# Reading a minibinder's interface with a cyclic nucleotide-binding domain

The starting design is a 64-residue minibinder that lays two helices and a C-terminal loop against its target, a cyclic nucleotide-binding domain-containing protein from Nitrospirota.

Target sequence: MENITQEKMIEILKKVHFFSGFTDEELKLISGFMQWIKFEAGDIIIKEGMIEKTFFLIIKGKVSIKKKTWMGSLKKAIDMISAGQIFGEMAFITGKPRTADIIAEEETYVLKFSAEEMLKDETKYAHILVKFYKKFAEALSERLAKADRELVNLSM

Starting design: MKEYIEELKKPLEKLLKAIEKYEDDHDDEEYKKIKKEAIEAFDEALELYKEAEKKGKKKFFIIY

Computed backbone of the complex, before any changes:
């Protein structure tokens, strides 16, 4: 596994839109809860049904979202996401089981955020957690607004 | 599909308004409200996704 320094990790976070609006001090704190991970093509990064309070930022590579069938076979990708994008936020927020498999489609490097230690001292980190909730809510709202416009156009 | 999109607008707007208030006064009680409302909004998104999946509308929610 290839390692990066915390300085390099902070530089990466500053360039990602999701982390816009975080201070340098907050990014330093956040980097302490992150892990650099390399995945090979075909690796399962998130497994449907598991319960984990983590989310991921793609630094390099590409992943697909796939659902299992009743026979255990993986369906074809229903969406793909790539460098600069976040995944895994639903289970991070809700604590509910993962809703799909997420598979590396090529060599993929991610930063994994794990909340377990941060949540042990939630009041100390409340301002960071609120910023996370804001960014997740804004991202979902934007996806809904885009989908709504497309549906209106199609129904005309 | 459009009805699922509309069902999520209110919880998300409610959450974002609560966050706006927190950014003004940084109150611990407001944090607790935000956490509760975030969980509720995203739980509702998950339930609507499951309902759409049962009806064979597999692709129109983005669940990550």
């Amino acid at each position: 596994m290839e390692n990066i320094t915390q300085e390099k990790m902070i530089e990466i976070l500053k360039k990602v839109h999701f982390f816009s609006g975080f201070t340098d001090e907050e990014l330093k704190l956040i980097s302490g809860f992150m892990q650099w991970i390399k995945f090979e093509a075909g690796d399962i990064i998130i497994k449907e049904g598991m319960i984990e309070k983590t989310f991921f930022l793609i630094i390099k590579g590409k992943v697909s979202i796939k659902k299992k069938t009743w026979m255990g076979s993986l369906k074809k990708a229903i969406d793909m996401i790539s460098a600069g994008q976040i995944f895994g936020e639903m289970a991070f927020i809700t604590g509910k089981p993962r809703t799909a498999d997420i598979i590396a489609e090529e060599e993929t490097y991610v930063l994994k955020f794990s909340a377990e230690e941060m949540l042990k001292d939630e009041t100390k980190y409340a301002h960071i957690l609120v910023k996370f909730y804001k960014k997740f809510a804004e991202a979902l709202s934007e996806r809904l607004a885009k989908a709504d416009r497309e549906l209106v156009n199609l129904s005309m | 599909m459009k009805e699922y999109i509309e069902e999520l607008k209110k919880p998300l707007e409610k959450l974002l308004k609560a966050i706006e208030k927190y950014e003004d006064d940084h109150d611990d009680e407001e944090y607790k409200k935000i956490k509760k409302e975030a969980i509720e909004a995203f739980d509702e998104a998950l339930e609507l996704y499951k309902e759409a999946e049962k009806k064979g509308k597999k692709k129109f929610f983005i669940i990550y």

Binder helix 1 runs along the target's helical stretch from His127 to Leu151. Helix 2 lies beside it, reaching from target Glu122 to Met90 and Lys96, while the tail extends toward the target's strands. All structures and binding effects described here come from computer prediction, not from laboratory measurement. Each mutant is built on the best design so far, the current lead, and compared with it.

## Helix 2

Q: Binder Tyr31 hydrogen-bonds to target Glu122 and packs against Ala126, Leu129 and Val130. Binder Lys35 forms a salt bridge with Glu122 and rests on Tyr133. What happens with phenylalanine in place of Tyr31 and alanine in place of Lys35?

A: The mutant is a far poorer predicted binder, with no reliable placement on the target. Removing both polar partners of Glu122 may explain this, though neither edit is tested alone.

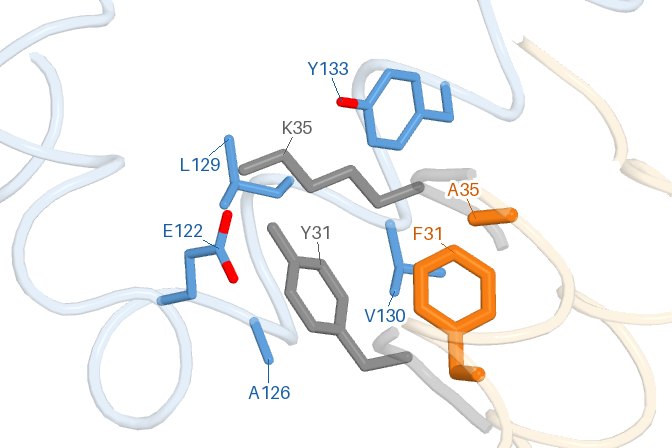
Phenylalanine in place of Tyr31 and alanine in place of Lys35 near target Glu122 and Tyr133, with old side chains gray, new ones orange and target residues blue. Only one of the repeated predictions is pictured each time, with dashes for its possible hydrogen bonds; the description keeps to bonds found in a majority of the models.

Q: What about lysine in place of that same Tyr31, with alanine in place of Ile62, a tail residue touching target Arg143?

A: The pair is predicted to be very damaging, and the binding mode becomes uncertain. Lysine could pair with Glu122, but probably cannot replace a ring on the nonpolar patch. The smaller tail residue may also contribute.

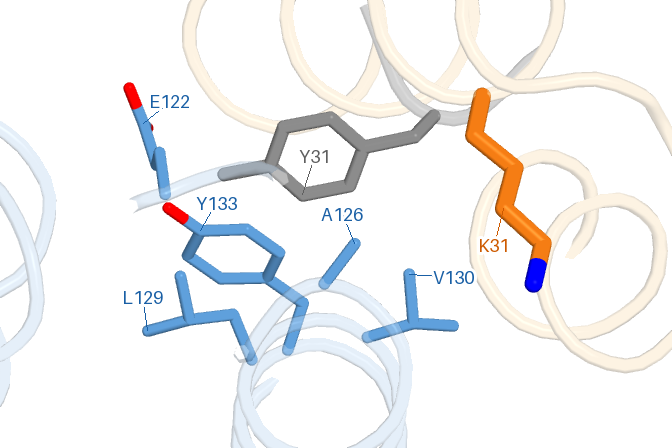
Lysine in place of Tyr31, laid onto the earlier design's pose, near target Glu122, Leu129 and Val130.

Q: Binder Ile34 sits against target Val130 and Tyr133. How does phenylalanine in place of Ile34 fare?

A: It is predicted to diminish binding sharply, leaving no trustworthy pose. Both side chains are hydrophobic, so the likely problem is a ring too bulky for the space.

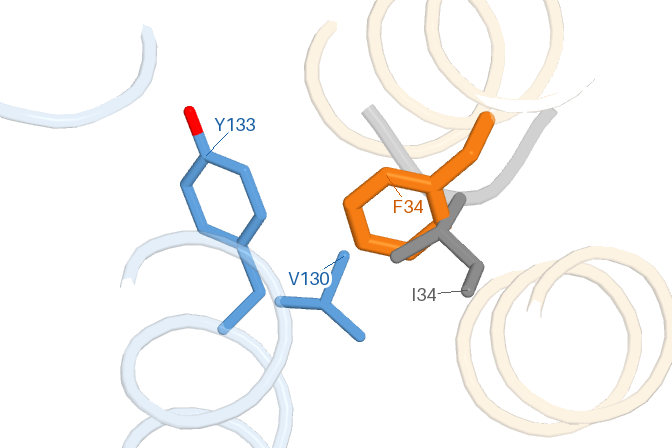
Phenylalanine in place of Ile34, beside target Val130 and Tyr133.

Q: Binder Leu46 leans on target Lys96. What does phenylalanine in place of Leu46 do?

A: The edit is predicted to be tolerated, with no real gain, so leucine stays. The ring keeps Lys96 and adds target Met90 and Thr99, suggesting spare room here.

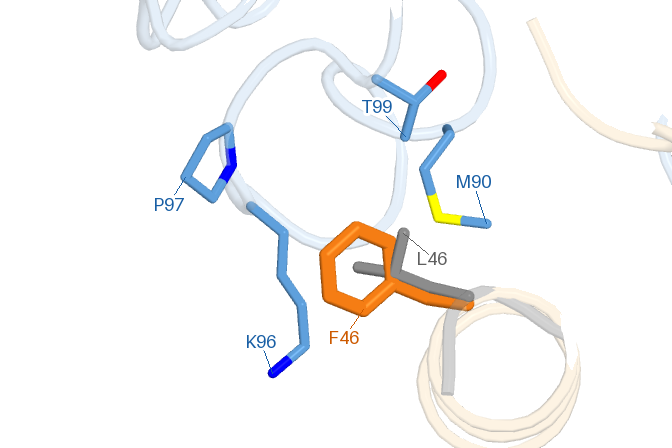
Phenylalanine in place of Leu46, near target Met90, Lys96 and Thr99.

Q: Binder Phe42 nestles among target Met90, Ile93, Phe136, Ala137 and Leu140. What follows from leucine in place of Phe42?

A: This is a much poorer predicted binder, and it cannot be positioned with confidence. Leucine probably fills too little of a hydrophobic pocket that spans two parts of the target.

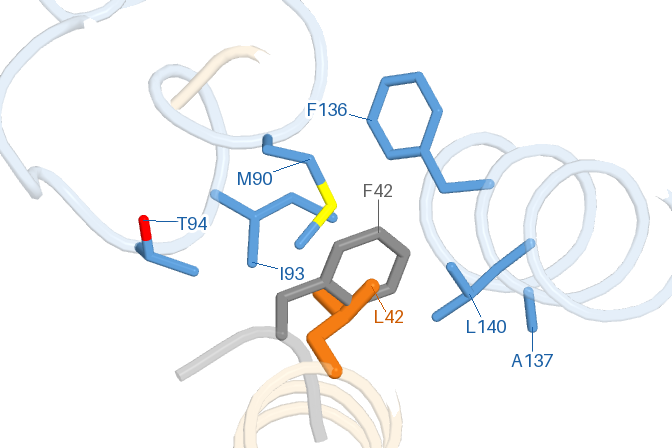
Leucine in place of Phe42, among target Met90, Ile93, Phe136 and Leu140.

Q: The methyl group of binder Ala38 meets target Tyr133. What is the effect of glycine in place of Ala38?

A: Predicted binding is essentially unchanged, and the lead keeps alanine. Glycine only grazes target Ile93 and Tyr133, so the methyl contact seems dispensable.

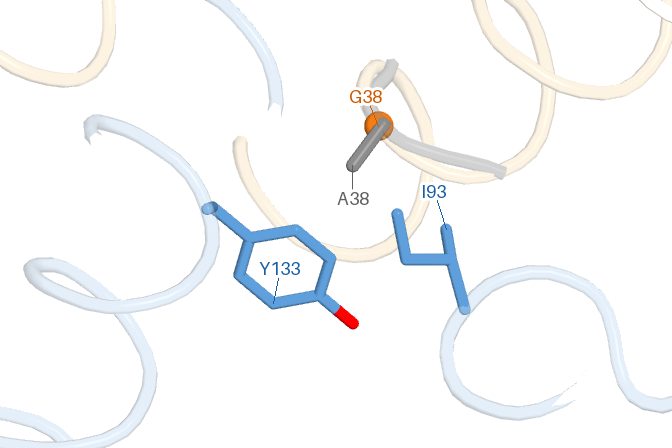
Glycine in place of Ala38, near target Ile93 and Tyr133.

Q: Back in the pocket around target Met90 and Phe136, how does methionine in place of Phe42 compare?

A: It is predicted to be severely damaging. Methionine keeps most pocket contacts and adds target Thr94, but misses Ala137, while binder Tyr64 loses target Arg143. With leucine also falling short, the pocket appears to favor a broad, rigid ring.

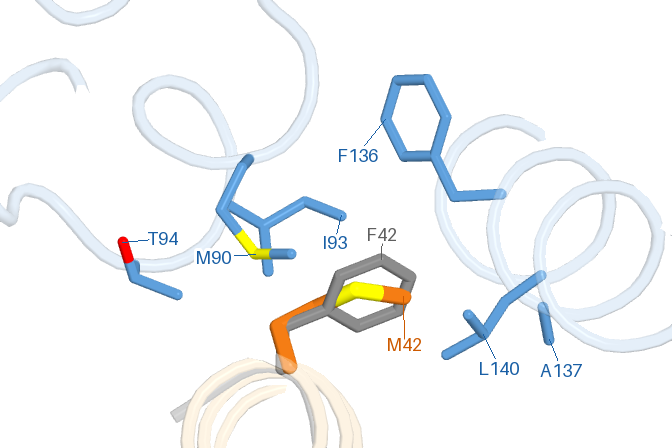
Methionine in place of Phe42, among target Met90, Thr94, Phe136 and Ala137.

## The C-terminal loop and helix 1

Q: Binder Lys57, in the loop, has no consistent contact with the target. What comes of leucine in place of Lys57?

A: The edit is predicted to boost binding, and this mutant becomes the current lead. Leucine makes no lasting contact either. Elsewhere, binder Leu8, Leu12 and Lys58 gain target Leu140, Ser141 and Ile78, respectively, while binder Met1 leaves Leu151. The effect may be indirect, through how the loop settles.

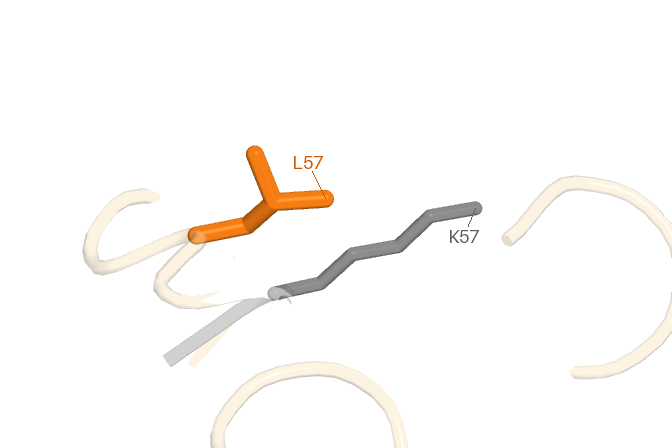
Leucine in place of Lys57, with no target residue close enough to be drawn.

Q: In this lead, binder Tyr64 hydrogen-bonds to target Asp79 and touches Ile65 and Arg143. What changes with arginine in place of Tyr64?

A: The mutant is about as good a predicted binder, so tyrosine remains. Arginine forms a salt bridge with Asp79 and backbone hydrogen bonds with target Gly88 and Glu89. Its charge near Arg143, and contacts lost along helix 1, may offset those gains.

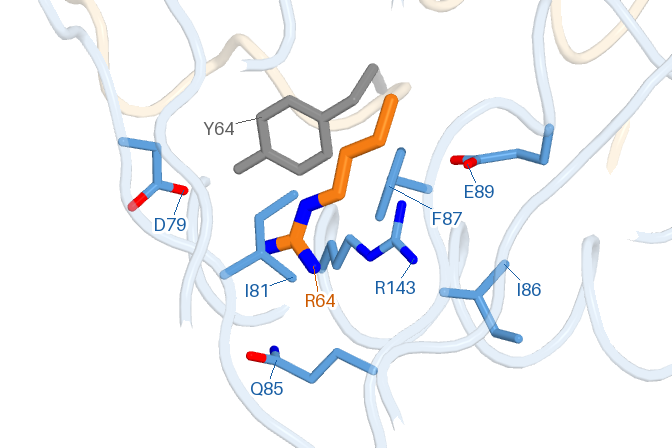
Arginine in place of Tyr64, near target Asp79, Glu89 and Arg143.

Q: Binder Ile19 covers target Val130, Tyr133 and Lys134, and binder Lys58 touches target Ile78. What results from aspartate in place of Ile19 and isoleucine in place of Lys58?

A: Together they are predicted to diminish binding greatly. Ile58 keeps Ile78 and adds target Lys67, but Asp19 retains only Lys134, and binder Glu23 loses its salt bridge to that lysine. A charge on a largely nonpolar patch is a plausible cause, although the edits are not separated.

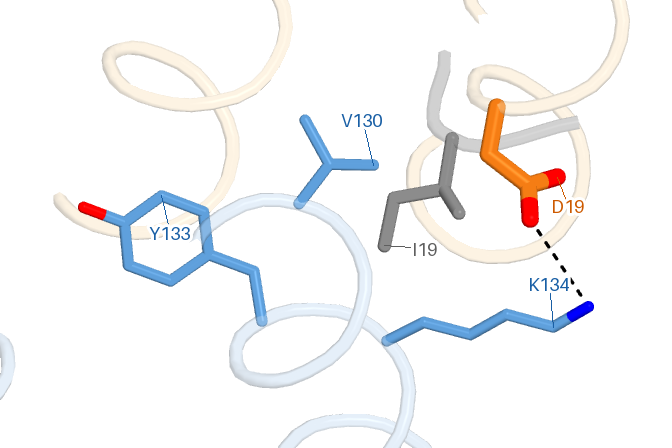
Aspartate in place of Ile19, near target Val130, Tyr133 and Lys134.

Q: Binder Ile63 packs against target Met90. Does leucine in place of Ile63 matter?

A: The swap is predicted to be neutral and is not kept. Leucine makes the same contact, so the exact branching seems unimportant.

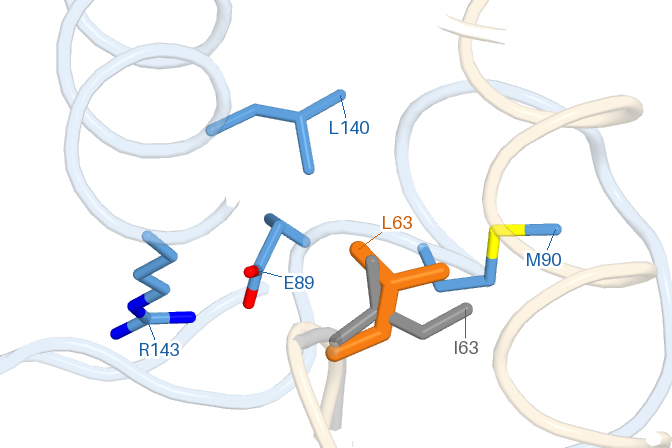
Leucine in place of Ile63, near target Met90 and Leu140.

Q: Binder Tyr22 lies on target His127 and Val130, while Tyr64 offers its hydroxyl to target Asp79. What happens with lysine in place of Tyr22 and phenylalanine in place of Tyr64?

A: The result is a far poorer predicted binder. Lys22 finds no stable partner. Phe64 keeps target Ile65, reaches Ala100 and makes backbone hydrogen bonds from Gly88 to Met90, but loses Asp79. Since arginine is tolerated at 64, the missing ring at 22 is a reasonable suspect, though either edit could be responsible.

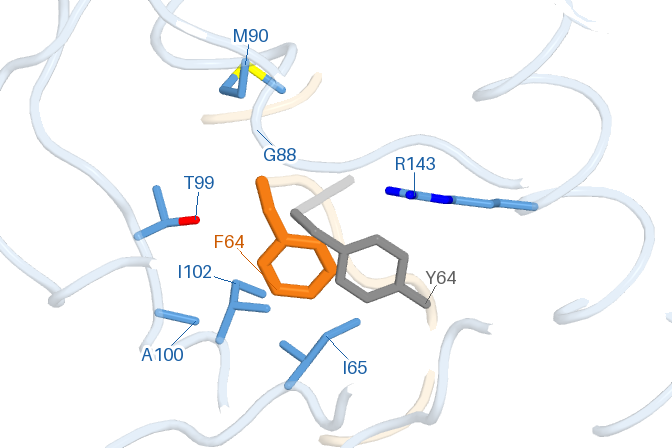
Phenylalanine in place of Tyr64, near target Ile65, Gly88 and Ala100.

Q: Binder Lys2 touches target Leu151. Binder Ile62 contacts target Leu140 and Arg143, with a backbone hydrogen bond to the latter. How do arginine in place of Lys2 and methionine in place of Ile62 fare?

A: They are predicted to be tolerated, and the lead stands. Arg2 adds target Val152 and a salt bridge with Asp148, but binder Lys9 loses its own bridge to Asp148. Met62 keeps the backbone bond and shifts toward target Ile65, Ile78 and Asp79. The contacts appear to be traded evenly.

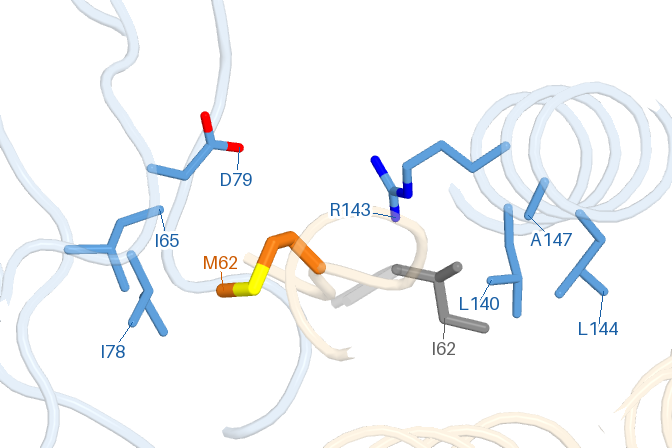
Methionine in place of Ile62, near target Ile78, Asp79, Leu140 and Arg143.

Q: Binder Leu16 rests on target Ala137, and Tyr64 still engages Ile65, Asp79 and Arg143. What about phenylalanine in place of Leu16 with arginine in place of Tyr64?

A: The combination is predicted to be advantageous, and both edits enter the current lead. Phe16 spans target Ala137 and Glu138, while Arg64 now only brushes Gln85 through Glu89 and Arg143. Arginine alone made little difference, which points to the broader ring at 16, perhaps in concert with the rearranged tail.

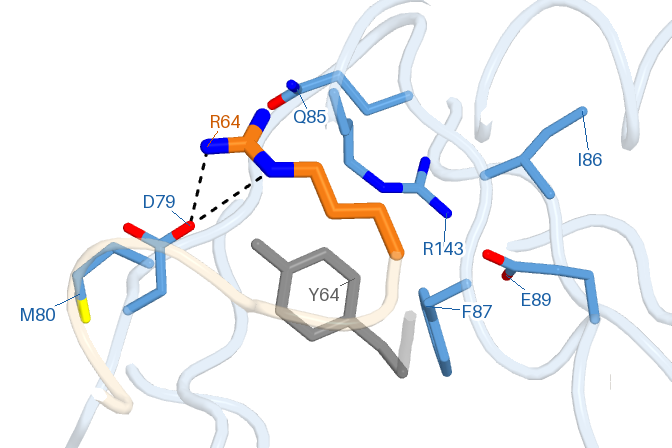
Arginine in place of Tyr64, with the old binder laid onto the new pose, near target Asp79, Phe87 and Arg143.

## Contacts along both helices and the tail

Q: Binder Lys32 has no regular target partner, and binder Phe61 packs against target Ala147 and Leu151. What follows from phenylalanine in place of Lys32 and tyrosine in place of Phe61?

A: Predicted binding stays about level, and neither edit is adopted. Phe32 reaches target Thr123, while Tyr61 moves over to Ile78 and binder Phe60 loses target Glu150. Gains and losses seem to cancel.

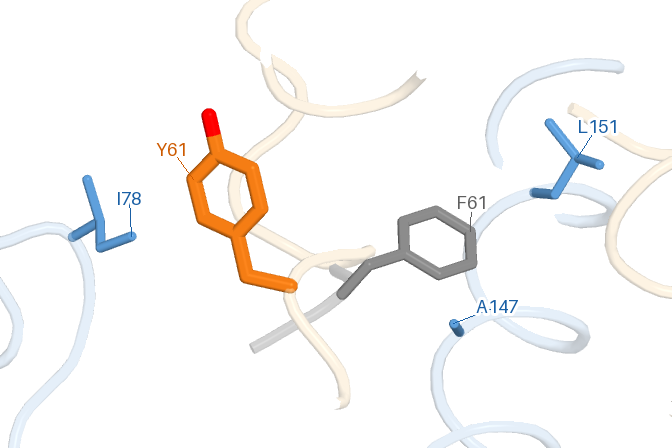
Tyrosine in place of Phe61, near target Ile78, Ala147 and Leu151.

Q: Binder Phe16 covers target Ala137 and Glu138, and Ile19 touches Val130 and Lys134. What is the effect of asparagine in place of Phe16 and arginine in place of Ile19?

A: The pair is predicted to be highly damaging, and no dependable pose emerges. Two nonpolar contacts turn polar at once, and Arg19 might repel Lys134. The share of each edit is unknown.

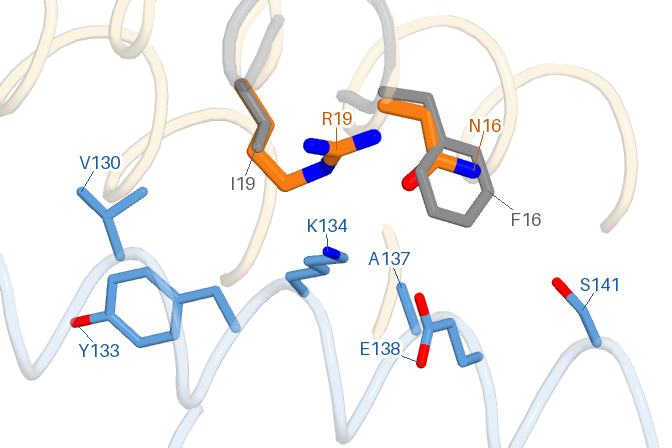
Asparagine in place of Phe16 and arginine in place of Ile19, near target Val130, Lys134, Ala137 and Glu138.

Q: Binder Ile62 now lies against target Ile78 and Asp79. What does leucine in place of Ile62 do?

A: It is predicted to be tolerated without benefit, so isoleucine stays. Leucine settles on target Leu140, Arg143 and Leu144, with a backbone hydrogen bond to Arg143. The tail seems to have several comparable resting places.

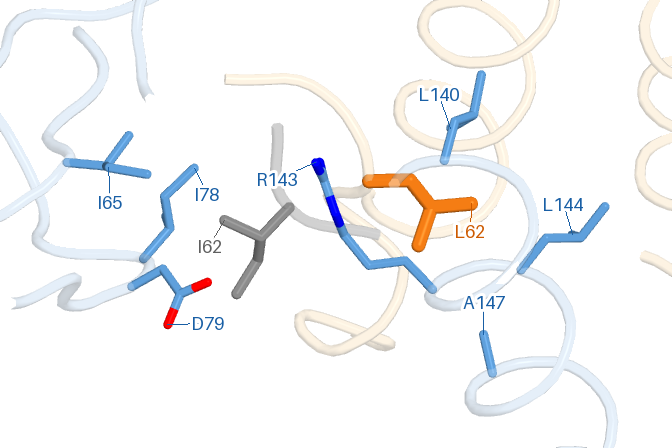
Leucine in place of Ile62, near target Ile78, Leu140, Arg143 and Leu144.

Q: Binder Tyr22 packs against target Ala126, His127 and Val130 and hydrogen-bonds to the His127 backbone, while Arg64 only skims the target. What comes of leucine in place of Tyr22 and tyrosine in place of Arg64?

A: This is a much poorer predicted binder, with no convincing placement. Tyrosine served at 64 in earlier leads, so suspicion falls on losing the ring and hydroxyl at 22, though that edit is never tested alone.

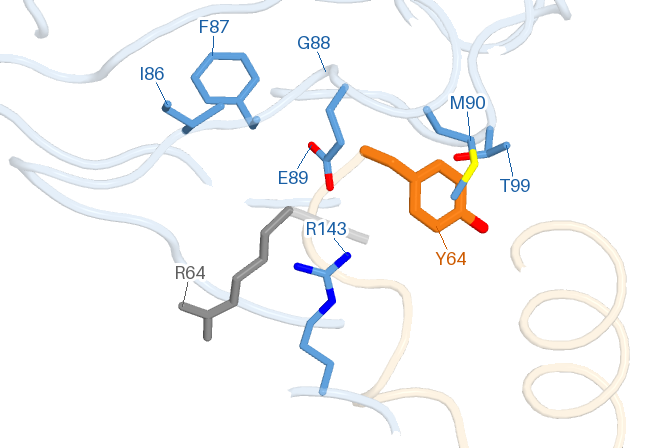
Tyrosine in place of Arg64, laid onto the earlier design's pose, near target Phe87, Gly88 and Arg143.

## What this target wants

The best design carries leucine in place of Lys57, phenylalanine in place of Leu16 and arginine in place of Tyr64. It is a far better predicted binder than the start, with a confidently modelled interface.

Final design: MKEYIEELKKPLEKLFKAIEKYEDDHDDEEYKKIKKEAIEAFDEALELYKEAEKKGLKKFFIIR

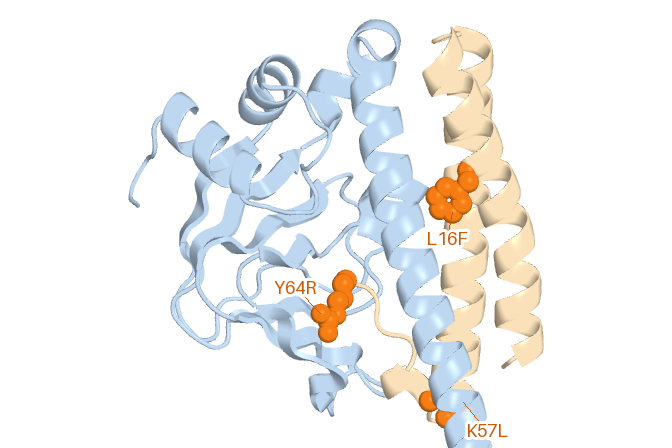
The whole final complex, with the target pale blue, the binder pale orange and side chains that differ from the start shown as orange spheres.

The clearest predicted preferences are on binder helix 2: phenylalanine at 42, filling the pocket around target Met90, Ile93, Phe136 and Leu140, and compact isoleucine at 34, against Val130 and Tyr133. Paired edits also suggest keeping binder Tyr31 and Lys35 by target Glu122, Tyr22 by His127, nonpolar Ile19 by Val130, and phenylalanine at 16 over Ala137.

In the loop, the predictions favor leucine over lysine at binder position 57, despite its lack of direct contact. They allow some latitude at 38, 46 and 62 to 64, where extra contacts do not by themselves bring a gain. They argue against an aliphatic residue at 42, a bulky ring at 34 and, less directly, charge at 19 or the loss of either tyrosine at 22 and 31.